The binder covers a largely helical surface of its target, where methionine, leucine and aromatic side chains lie among polar and charged ones. The target is a helix-turn-helix domain containing protein from an uncultured Caudovirales phage, and the binder is an 80-residue minibinder that meets it with helices 1 and 3. All structures and binding outcomes here are computed predictions, and none comes from an assay.

Target sequence: MSARARATDPWTSMDAAMRVATQPLKSRILYLFEEHRYPLTDEQLIALYRKQAISYRWSLASDSGIRSRRSELVDEGELIDTGRTELTVSGRHTTLWGLPWLLS

Starting binder sequence: SEEERRNAERLLSLVQQVNAIQRDLVAGKPVSQEQLDRVNSMIAELESLSFEDPRYRFVKKLVKVALVNAREQLEKRLAQ

Co-folded model of the target and the binder:
């Protein structure tokens, strides 16, 4: 998405503005799902957030804060349970969450 | 289309405005009813914008989440 913006297209300015460090955690999480394009478990989302927070100079967020904001986004319909799971290291199935418009 | 381009420019303006409000909230600056009224107006403006391009439709959703968050924070602080 962001890599395809044209120089005269307002998208380039808009993409940059959406990465500003003052955006709330929910918005950052939603942005990460769009940027990533694939469903994520909570553990994968937390790992992605830690990596990208360094790159984007976002404030730290606790594991529980990220899980709570993800749960709120699901309740609000911005993220959905994909019906797919992934195995943890311990062999438990965990939910893969995703953006509704990317799952069709 | 020219209409969608104009709507995208309005959306960018809303992004920039919500970022400024969020910056002030994070900094702990005093809040006012005027700011809450402005956020409510911004939500109404946002809802009036239509996009066919999925990039802008996503940004609209993202801005809505940010504005609702700002409204909640302002309401909480004004109730104190």

Each variant is made from, and compared with, the current lead, which is the best binder so far. The first carries p.Tyr56Lys in helix 3, where the tyrosine hydrogen-bonds to target Asp9 and rests against Trp11 and Met14. Modeling suggests that the binder loses affinity. Lysine keeps only the Trp11 contact, and the pose shifts: binder Leu12 leaves target Ser13 and Met14, and binder Asn19 loses its hydrogen bond to the target Ala17 backbone. The ring probably provides a broad support that a flexible lysine cannot.

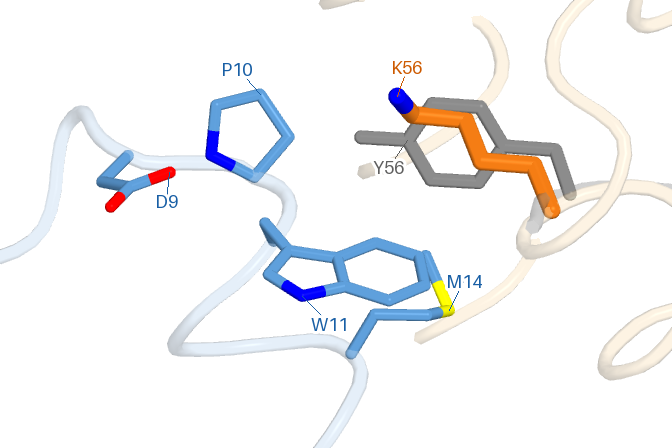
Binder p.Tyr56Lys near target Asp9, Trp11 and Met14, with the old side chain gray, the new one orange and target residues blue. Throughout, dashed lines are the polar contacts of just the one model drawn; the text counts only contacts that most of the models share.

Next, p.Asn19Glu accompanies p.Glu47Asp. Binder Asn19, in helix 1, hydrogen-bonds with target Ala17, Thr22 and Gln23, while binder Glu47, in helix 2, has no steady contact. With these edits, the binder is predicted to hold the target more firmly, and it becomes the current lead. Binder Glu19 lies against target Val20, and Asp47 stays off the interface. In a shifted pose, binder Val15, Gln22 and Asp53 gain contacts with target Val20, Gln23 and Trp11, respectively, and binder Arg23 leaves target Thr22. Reseating helix 1 may explain the gain, though neither edit is tested alone.

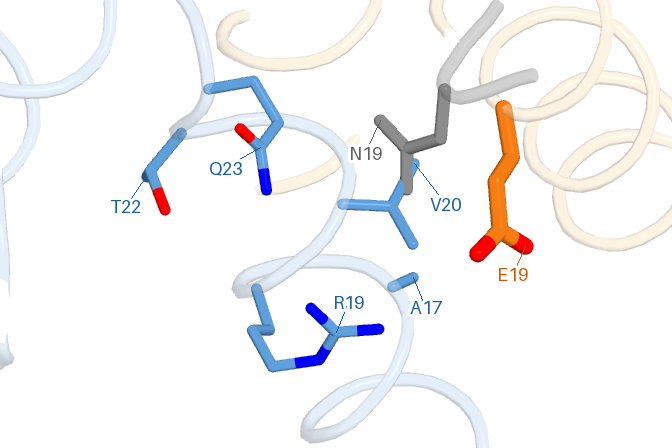
Binder p.Asn19Glu near target Ala17, Val20, Thr22 and Gln23.

The edits p.Asp53Leu, p.Leu62Trp and p.Asn69Ala replace a loop aspartate touching target Trp11, a helix 3 leucine among target Met18, Ser27, Leu30 and Tyr31, and an asparagine on target Pro24. This variant, scored against the target, shows a large loss in predicted affinity. No reliable pose emerges. Tryptophan may be too bulky for the leucine's site, but the other edits could contribute.

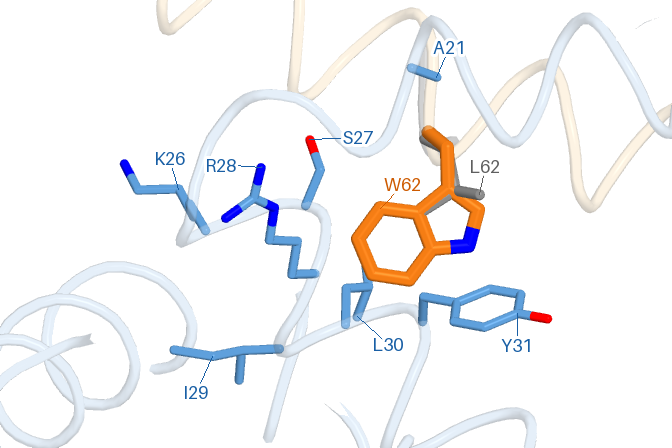
Binder p.Leu62Trp, overlaid on the earlier design's pose, near target Ser27, Leu30 and Tyr31.

Another variant combines p.Val26Glu, p.Lys61Arg and p.Val65Ile. The helix 1 valine has no steady partner. In helix 3, the lysine forms a salt bridge with target Glu78 and touches Leu30 and Trp101, and the valine meets target Lys26 and Ser27. For the binder carrying these edits, modeled association is favored over the current lead, and all three carry forward. Binder Glu26 adds a hydrogen bond to target Gln23, the arginine keeps target Glu78 and Trp101, and the isoleucine keeps the valine's partners. The new bond and fuller nonpolar packing may both help.

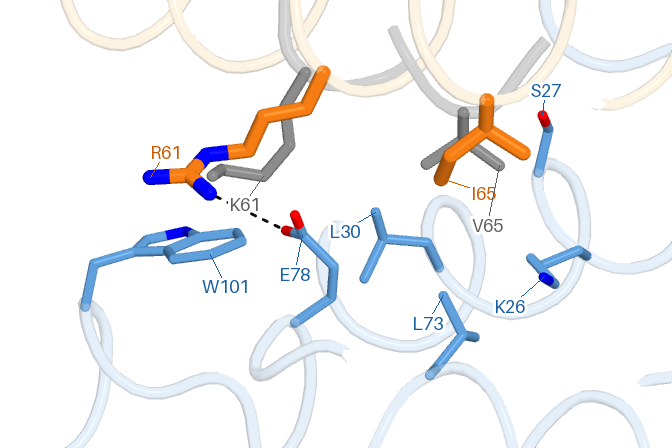
Binder p.Val65Ile and p.Lys61Arg near target Lys26, Ser27, Glu78 and Trp101.

In helix 3, p.Phe58Gly replaces a ring that sits among target Leu30, Tyr31, Glu34 and Trp101. The predicted effect on affinity is strongly detrimental. The binder cannot be placed with confidence. Glycine removes the side chain and tends to destabilize helices, so both packing and helix stability probably suffer.

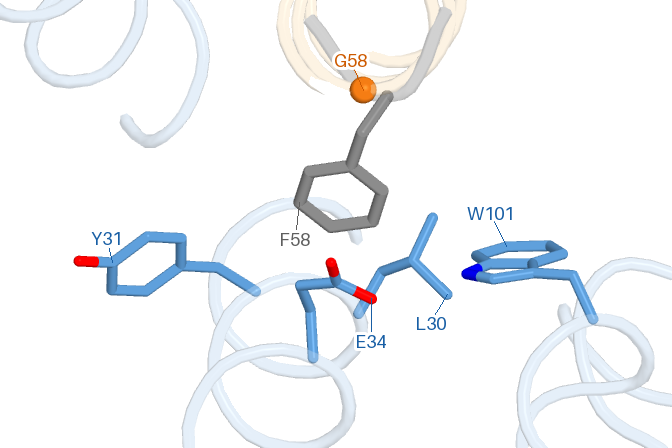
Binder p.Phe58Gly, overlaid on the earlier design's pose, near target Leu30, Tyr31, Glu34 and Trp101.

Further along that helix, p.Ile65Glu changes the residue against target Lys26 and Ser27. Modeling suggests that the binder loses much of its affinity, and its position becomes uncertain. Although a lysine is nearby, the site seems to prefer nonpolar contact, perhaps with the lysine's hydrocarbon stem. A partly buried carboxylate would pay a price for shedding water.

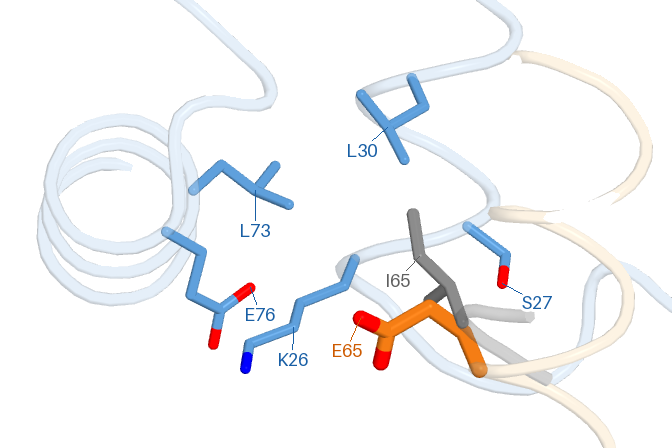
Binder p.Ile65Glu near target Lys26, Ser27 and Leu30.

The edits p.Leu11Ile, p.Phe58Tyr and p.Asn69Tyr come together. The leucine has no steady contact in the current lead, the phenylalanine occupies the site around target Tyr31 and Trp101, and the asparagine touches target Pro24. With these edits, the binder is expected to hold the target far less firmly. There is no dependable pose to inspect. An added hydroxyl may suit the phenylalanine's site poorly, but its effect is not isolated.

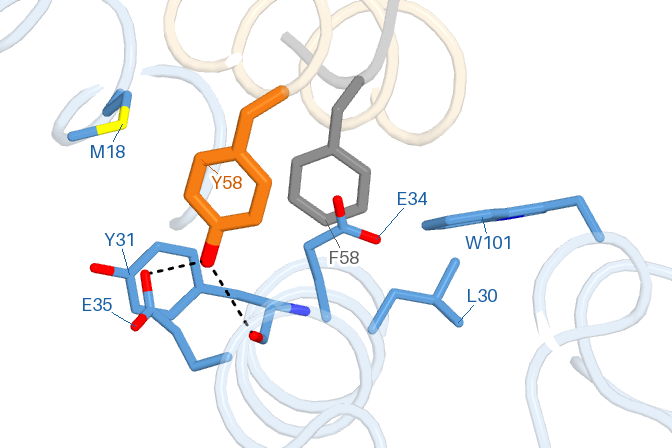
Binder p.Phe58Tyr near target Leu30, Tyr31, Glu34 and Trp101.

The pair p.Arg55Ser and p.Phe58Ile alters a helix 3 arginine resting on target Trp11 and the same ring beside target Tyr31. Scored against the target, the variant shows a large drop in computed affinity. Its binding geometry is unresolved. Isoleucine is hydrophobic but may not reproduce a flat ring's fit, and shortening the arginine could also cost packing.

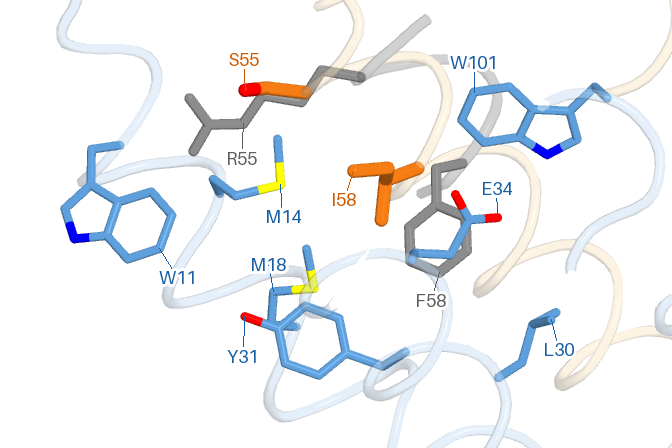
Binder p.Phe58Ile and p.Arg55Ser near target Trp11, Leu30, Tyr31 and Trp101.

Next come p.Leu12Gln, p.Gln22Asp and p.Arg61Lys. In helix 1, the leucine touches target Ser13 and Met14, and the glutamine hydrogen-bonds to the target Val20 backbone and touches Gln23. The arginine contacts target Glu78 and Trp101. For this binder, predicted association is strongly disfavored relative to the current lead, with no trustworthy pose. One possible cause is that aspartate, shorter and normally unable to donate a hydrogen bond, cannot replace the glutamine's link to the backbone.

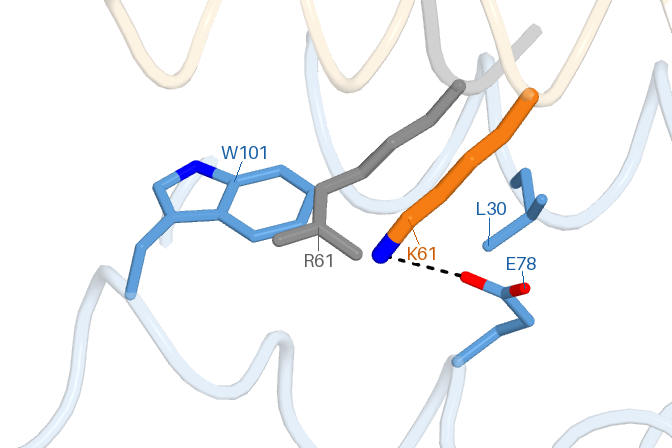
Binder p.Arg61Lys near target Leu30, Glu78 and Trp101.

The edits p.Val15Ile and p.Leu62Val change a valine on target Ala17 and Val20 and a leucine on target Met18, Ser27 and Leu30. The expected effect on affinity is severely detrimental. The complex is too uncertain to assign contacts. Both replacements remain nonpolar, which suggests that shape matters: isoleucine may crowd one site, or valine may fall short at the other.

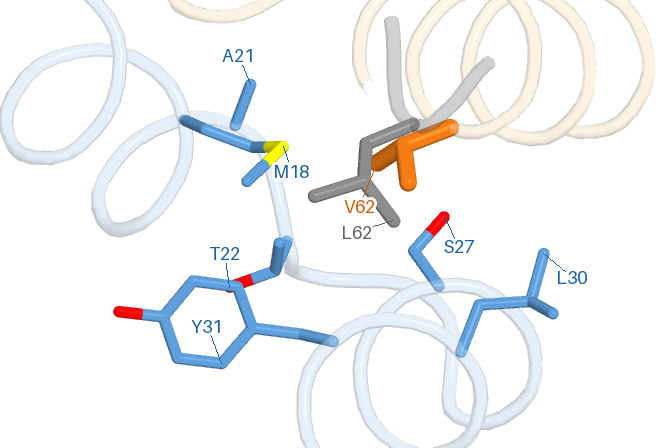
Binder p.Leu62Val near target Met18, Ser27 and Leu30.

A variant with p.Glu26Tyr, p.Asp53Leu and p.Ala66Phe replaces the glutamate bonded to target Gln23, a loop aspartate now without a steady partner, and a helix 3 alanine against target Ala21 and Pro24. Modeling suggests that the binder loses a great deal of affinity. Neither the tyrosine nor the leucine holds a contact, while the phenylalanine adds target Val20 to the alanine's partners. Binder Arg5 reaches target Pro10 and binder Leu12 reaches target Ala17, but binder Gln22 loses its backbone hydrogen bond to target Val20. The extra packing apparently fails to repay the lost hydrogen bonds, and the ring may crowd the site.

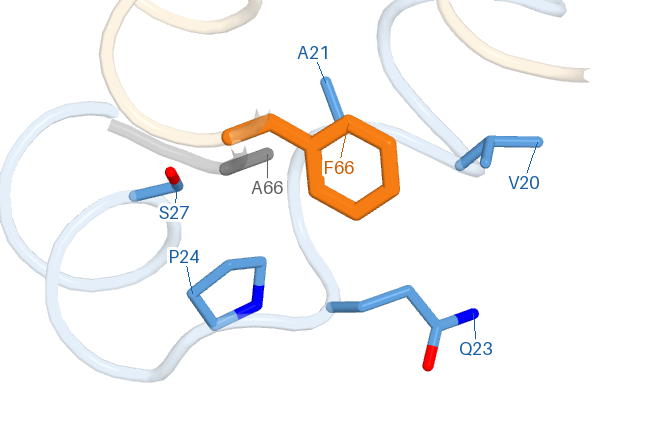
Binder p.Ala66Phe near target Val20, Ala21 and Pro24.

The edit p.Val59Leu changes a helix 3 residue lying against target Met14 and Met18. With it, the binder is predicted to hold the target more firmly, and this variant becomes the current lead. Leucine keeps both methionines and also reaches target Ala17. Its longer reach probably fills this nonpolar patch better, and its greater preference for helices may help too.

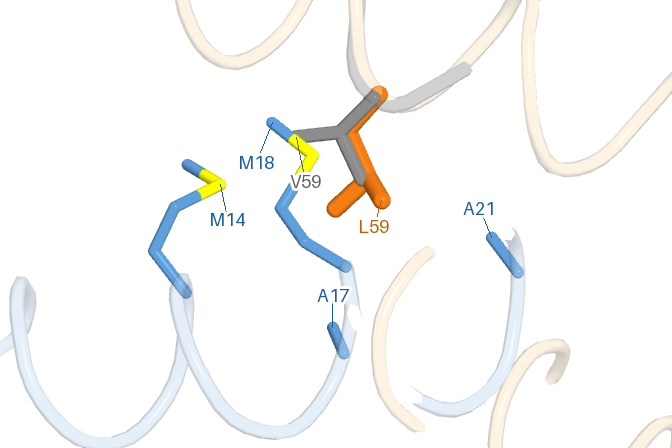
Binder p.Val59Leu near target Met14, Ala17 and Met18.

Together, p.Arg61Lys and p.Ile65Val restore two starting residues. The arginine contacts target Glu78 and Trp101, and the isoleucine now touches target Lys26, Ser27 and Leu30. This variant, scored against the target, shows a loss in predicted affinity. The new lysine preserves the salt bridge and tryptophan contact, and binder Leu62 gains target Thr22, but the valine misses target Leu30. Thinner packing at binder position 65 is a plausible cause.

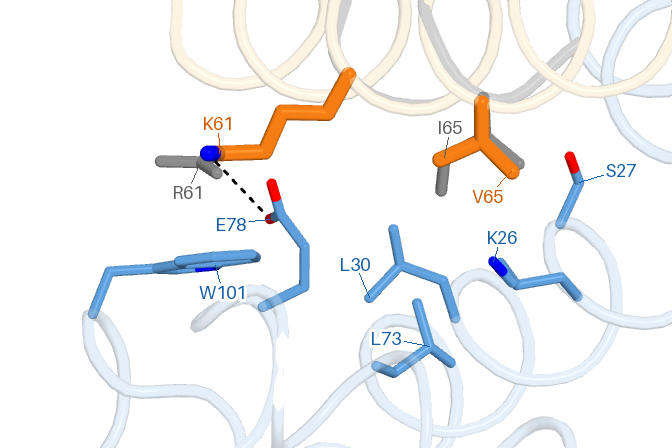
Binder p.Ile65Val and p.Arg61Lys near target Lys26, Leu30, Glu78 and Trp101.

The edits p.Gln22Met and p.Leu62Arg replace the glutamine bonded to the target Val20 backbone and the leucine against target Ser27 and Leu30. For the binder carrying them, computed association is heavily disfavored relative to the current lead. No convincing arrangement appears. Methionine cannot donate the glutamine's hydrogen bond, and arginine brings charge to a largely nonpolar site, so either could be responsible.

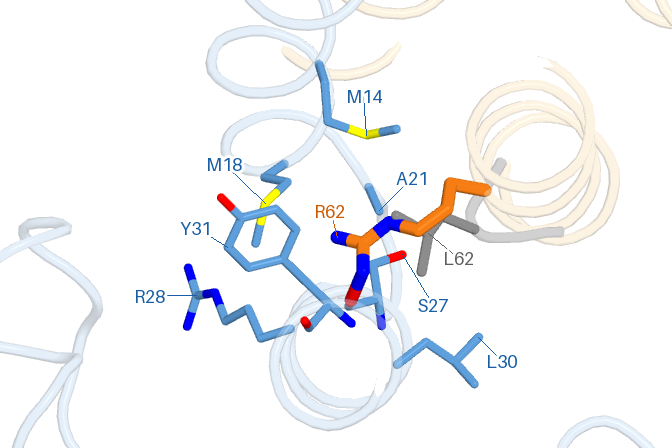
Binder p.Leu62Arg near target Met18, Ser27, Leu30 and Tyr31.

Another variant joins p.Leu12Ala, p.Leu59Val and p.Ile65Phe. Binder Leu12 only grazes target Ser13 and Ala17, binder Leu59 covers target Met14, Ala17 and Met18, and binder Ile65 meets target Lys26, Ser27 and Leu30. The predicted effect on affinity is highly detrimental, and the pose is undetermined. Valine undoes an earlier gain, and phenylalanine may overfill the isoleucine's site, but their shares cannot be separated.

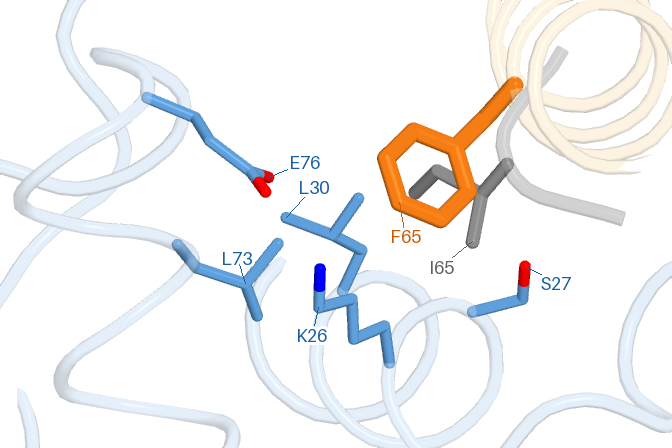
Binder p.Ile65Phe near target Lys26, Ser27, Leu30 and Leu73.

The edits p.Glu26Ser, p.Phe58Tyr and p.Leu62Ser affect the hydrogen bond to target Gln23, the ring beside target Tyr31 and Trp101, and the leucine on target Ser27 and Leu30. Modeling suggests that the binder's affinity falls sharply. It finds no well-defined position on the target. Making neighboring hydrophobic residues more polar probably weakens the center of the interface, although the helix 1 edit may add to the loss.

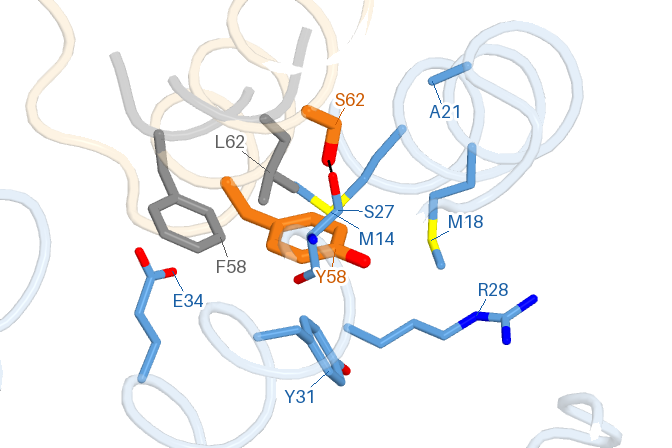
Binder p.Phe58Tyr and p.Leu62Ser near target Met18, Ser27, Tyr31 and Glu34.

Next, p.Leu12Phe, p.Glu26Met and p.Arg61Lys change the leucine brushing target Ser13 and Ala17, the glutamate bonded to target Gln23, and the arginine at target Glu78 and Trp101. For this binder, predicted association is about on par with the current lead, which stays in place. Phenylalanine settles against target Ser13, Met14 and Ala17, the new methionine only skims target Gln23, and lysine keeps the arginine's partners. Added packing may offset the lost hydrogen bond, or each change may matter little.

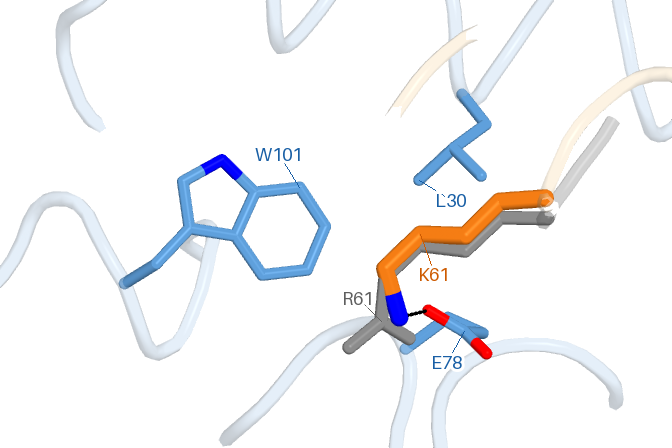
Binder p.Arg61Lys beside target Leu30, Glu78 and Trp101.

On its own, p.Ile65Val shortens the side chain against target Lys26, Ser27 and Leu30. Scored against the target, the variant shows a loss in modeled affinity. Valine keeps target Lys26 and Ser27 and gains Leu73 and Glu78, but loses Leu30. Binder Leu62 gains target Met18 and Thr22, and binder Glu72 forms a salt bridge with target Lys26, yet binder Phe58 loses target Leu30 and Trp101. Isoleucine's extra carbon seems to support packing around target Leu30 that is worth more than the new contacts.

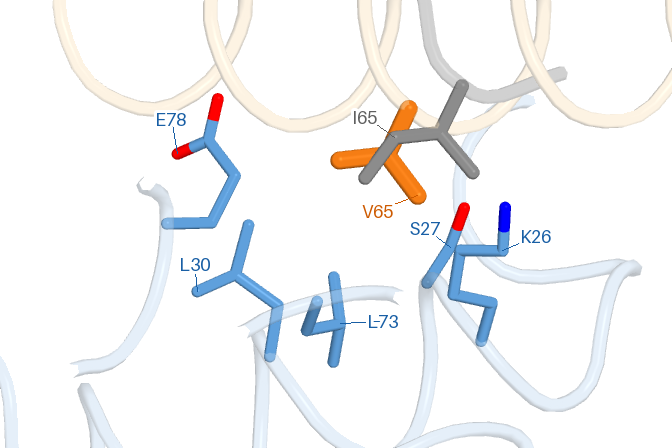
Binder p.Ile65Val near target Lys26, Ser27, Leu30, Leu73 and Glu78.

The best design overall carries p.Asn19Glu, p.Val26Glu, p.Glu47Asp, p.Val59Leu, p.Lys61Arg and p.Val65Ile. It is predicted to bind far better than the starting binder, and its interface is modeled with confidence.

Final binder sequence: SEEERRNAERLLSLVQQVEAIQRDLEAGKPVSQEQLDRVNSMIAELDSLSFEDPRYRFLKRLVKIALVNAREQLEKRLAQ

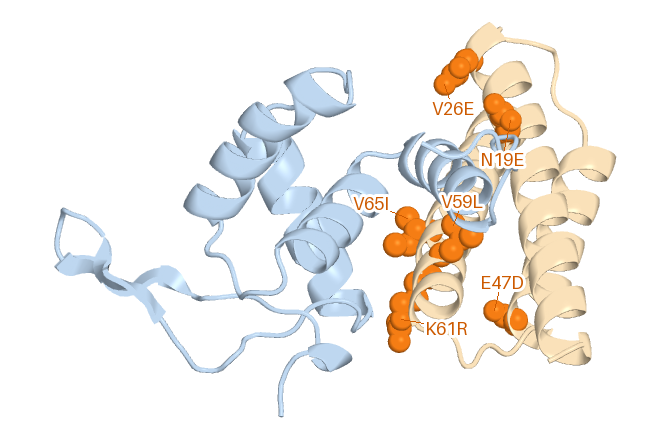
The whole final complex, with the target pale blue, the binder pale orange and side chains that differ from the start as orange spheres.

The predictions favor a closely fitted hydrophobic face on binder helix 3. Binder Phe58 sets a ring among target Leu30, Tyr31, Glu34 and Trp101, binder Leu59 covers target Met14, Ala17 and Met18, and binder Leu62 and Ile65 share target Ser27 and Leu30. Single edits support phenylalanine over glycine at 58, leucine over valine at 59, and isoleucine over valine or glutamate at 65. Every variant replacing binder Leu62 fares far worse, though each carries other edits too.

Around this core, the favored binder keeps Tyr56 on target Met14, a positive side chain at 61 for target Glu78, and a small Ala66 with Asn69 against target Pro24. On binder helix 1, Val15 and Glu19 rest on target Val20, while Gln22 and Glu26 provide hydrogen bonds to the target's Val20 backbone and Gln23, respectively. Binder positions 12, 26 and 61 show some tolerance, at least when changed together.

The predictions argue against stripping the ring from binder position 58, placing lysine at 56, or putting a shorter or acidic residue at 65. With less certainty, because the edits come in groups, they also disfavor tyrosine or isoleucine at 58, a change of size or polarity at 62, bulky rings at 65 or 66, and loss of the hydrogen bond donor at 22. On this target, predicted affinity appears to depend more on the fit of the central side chains than on adding contacts around them.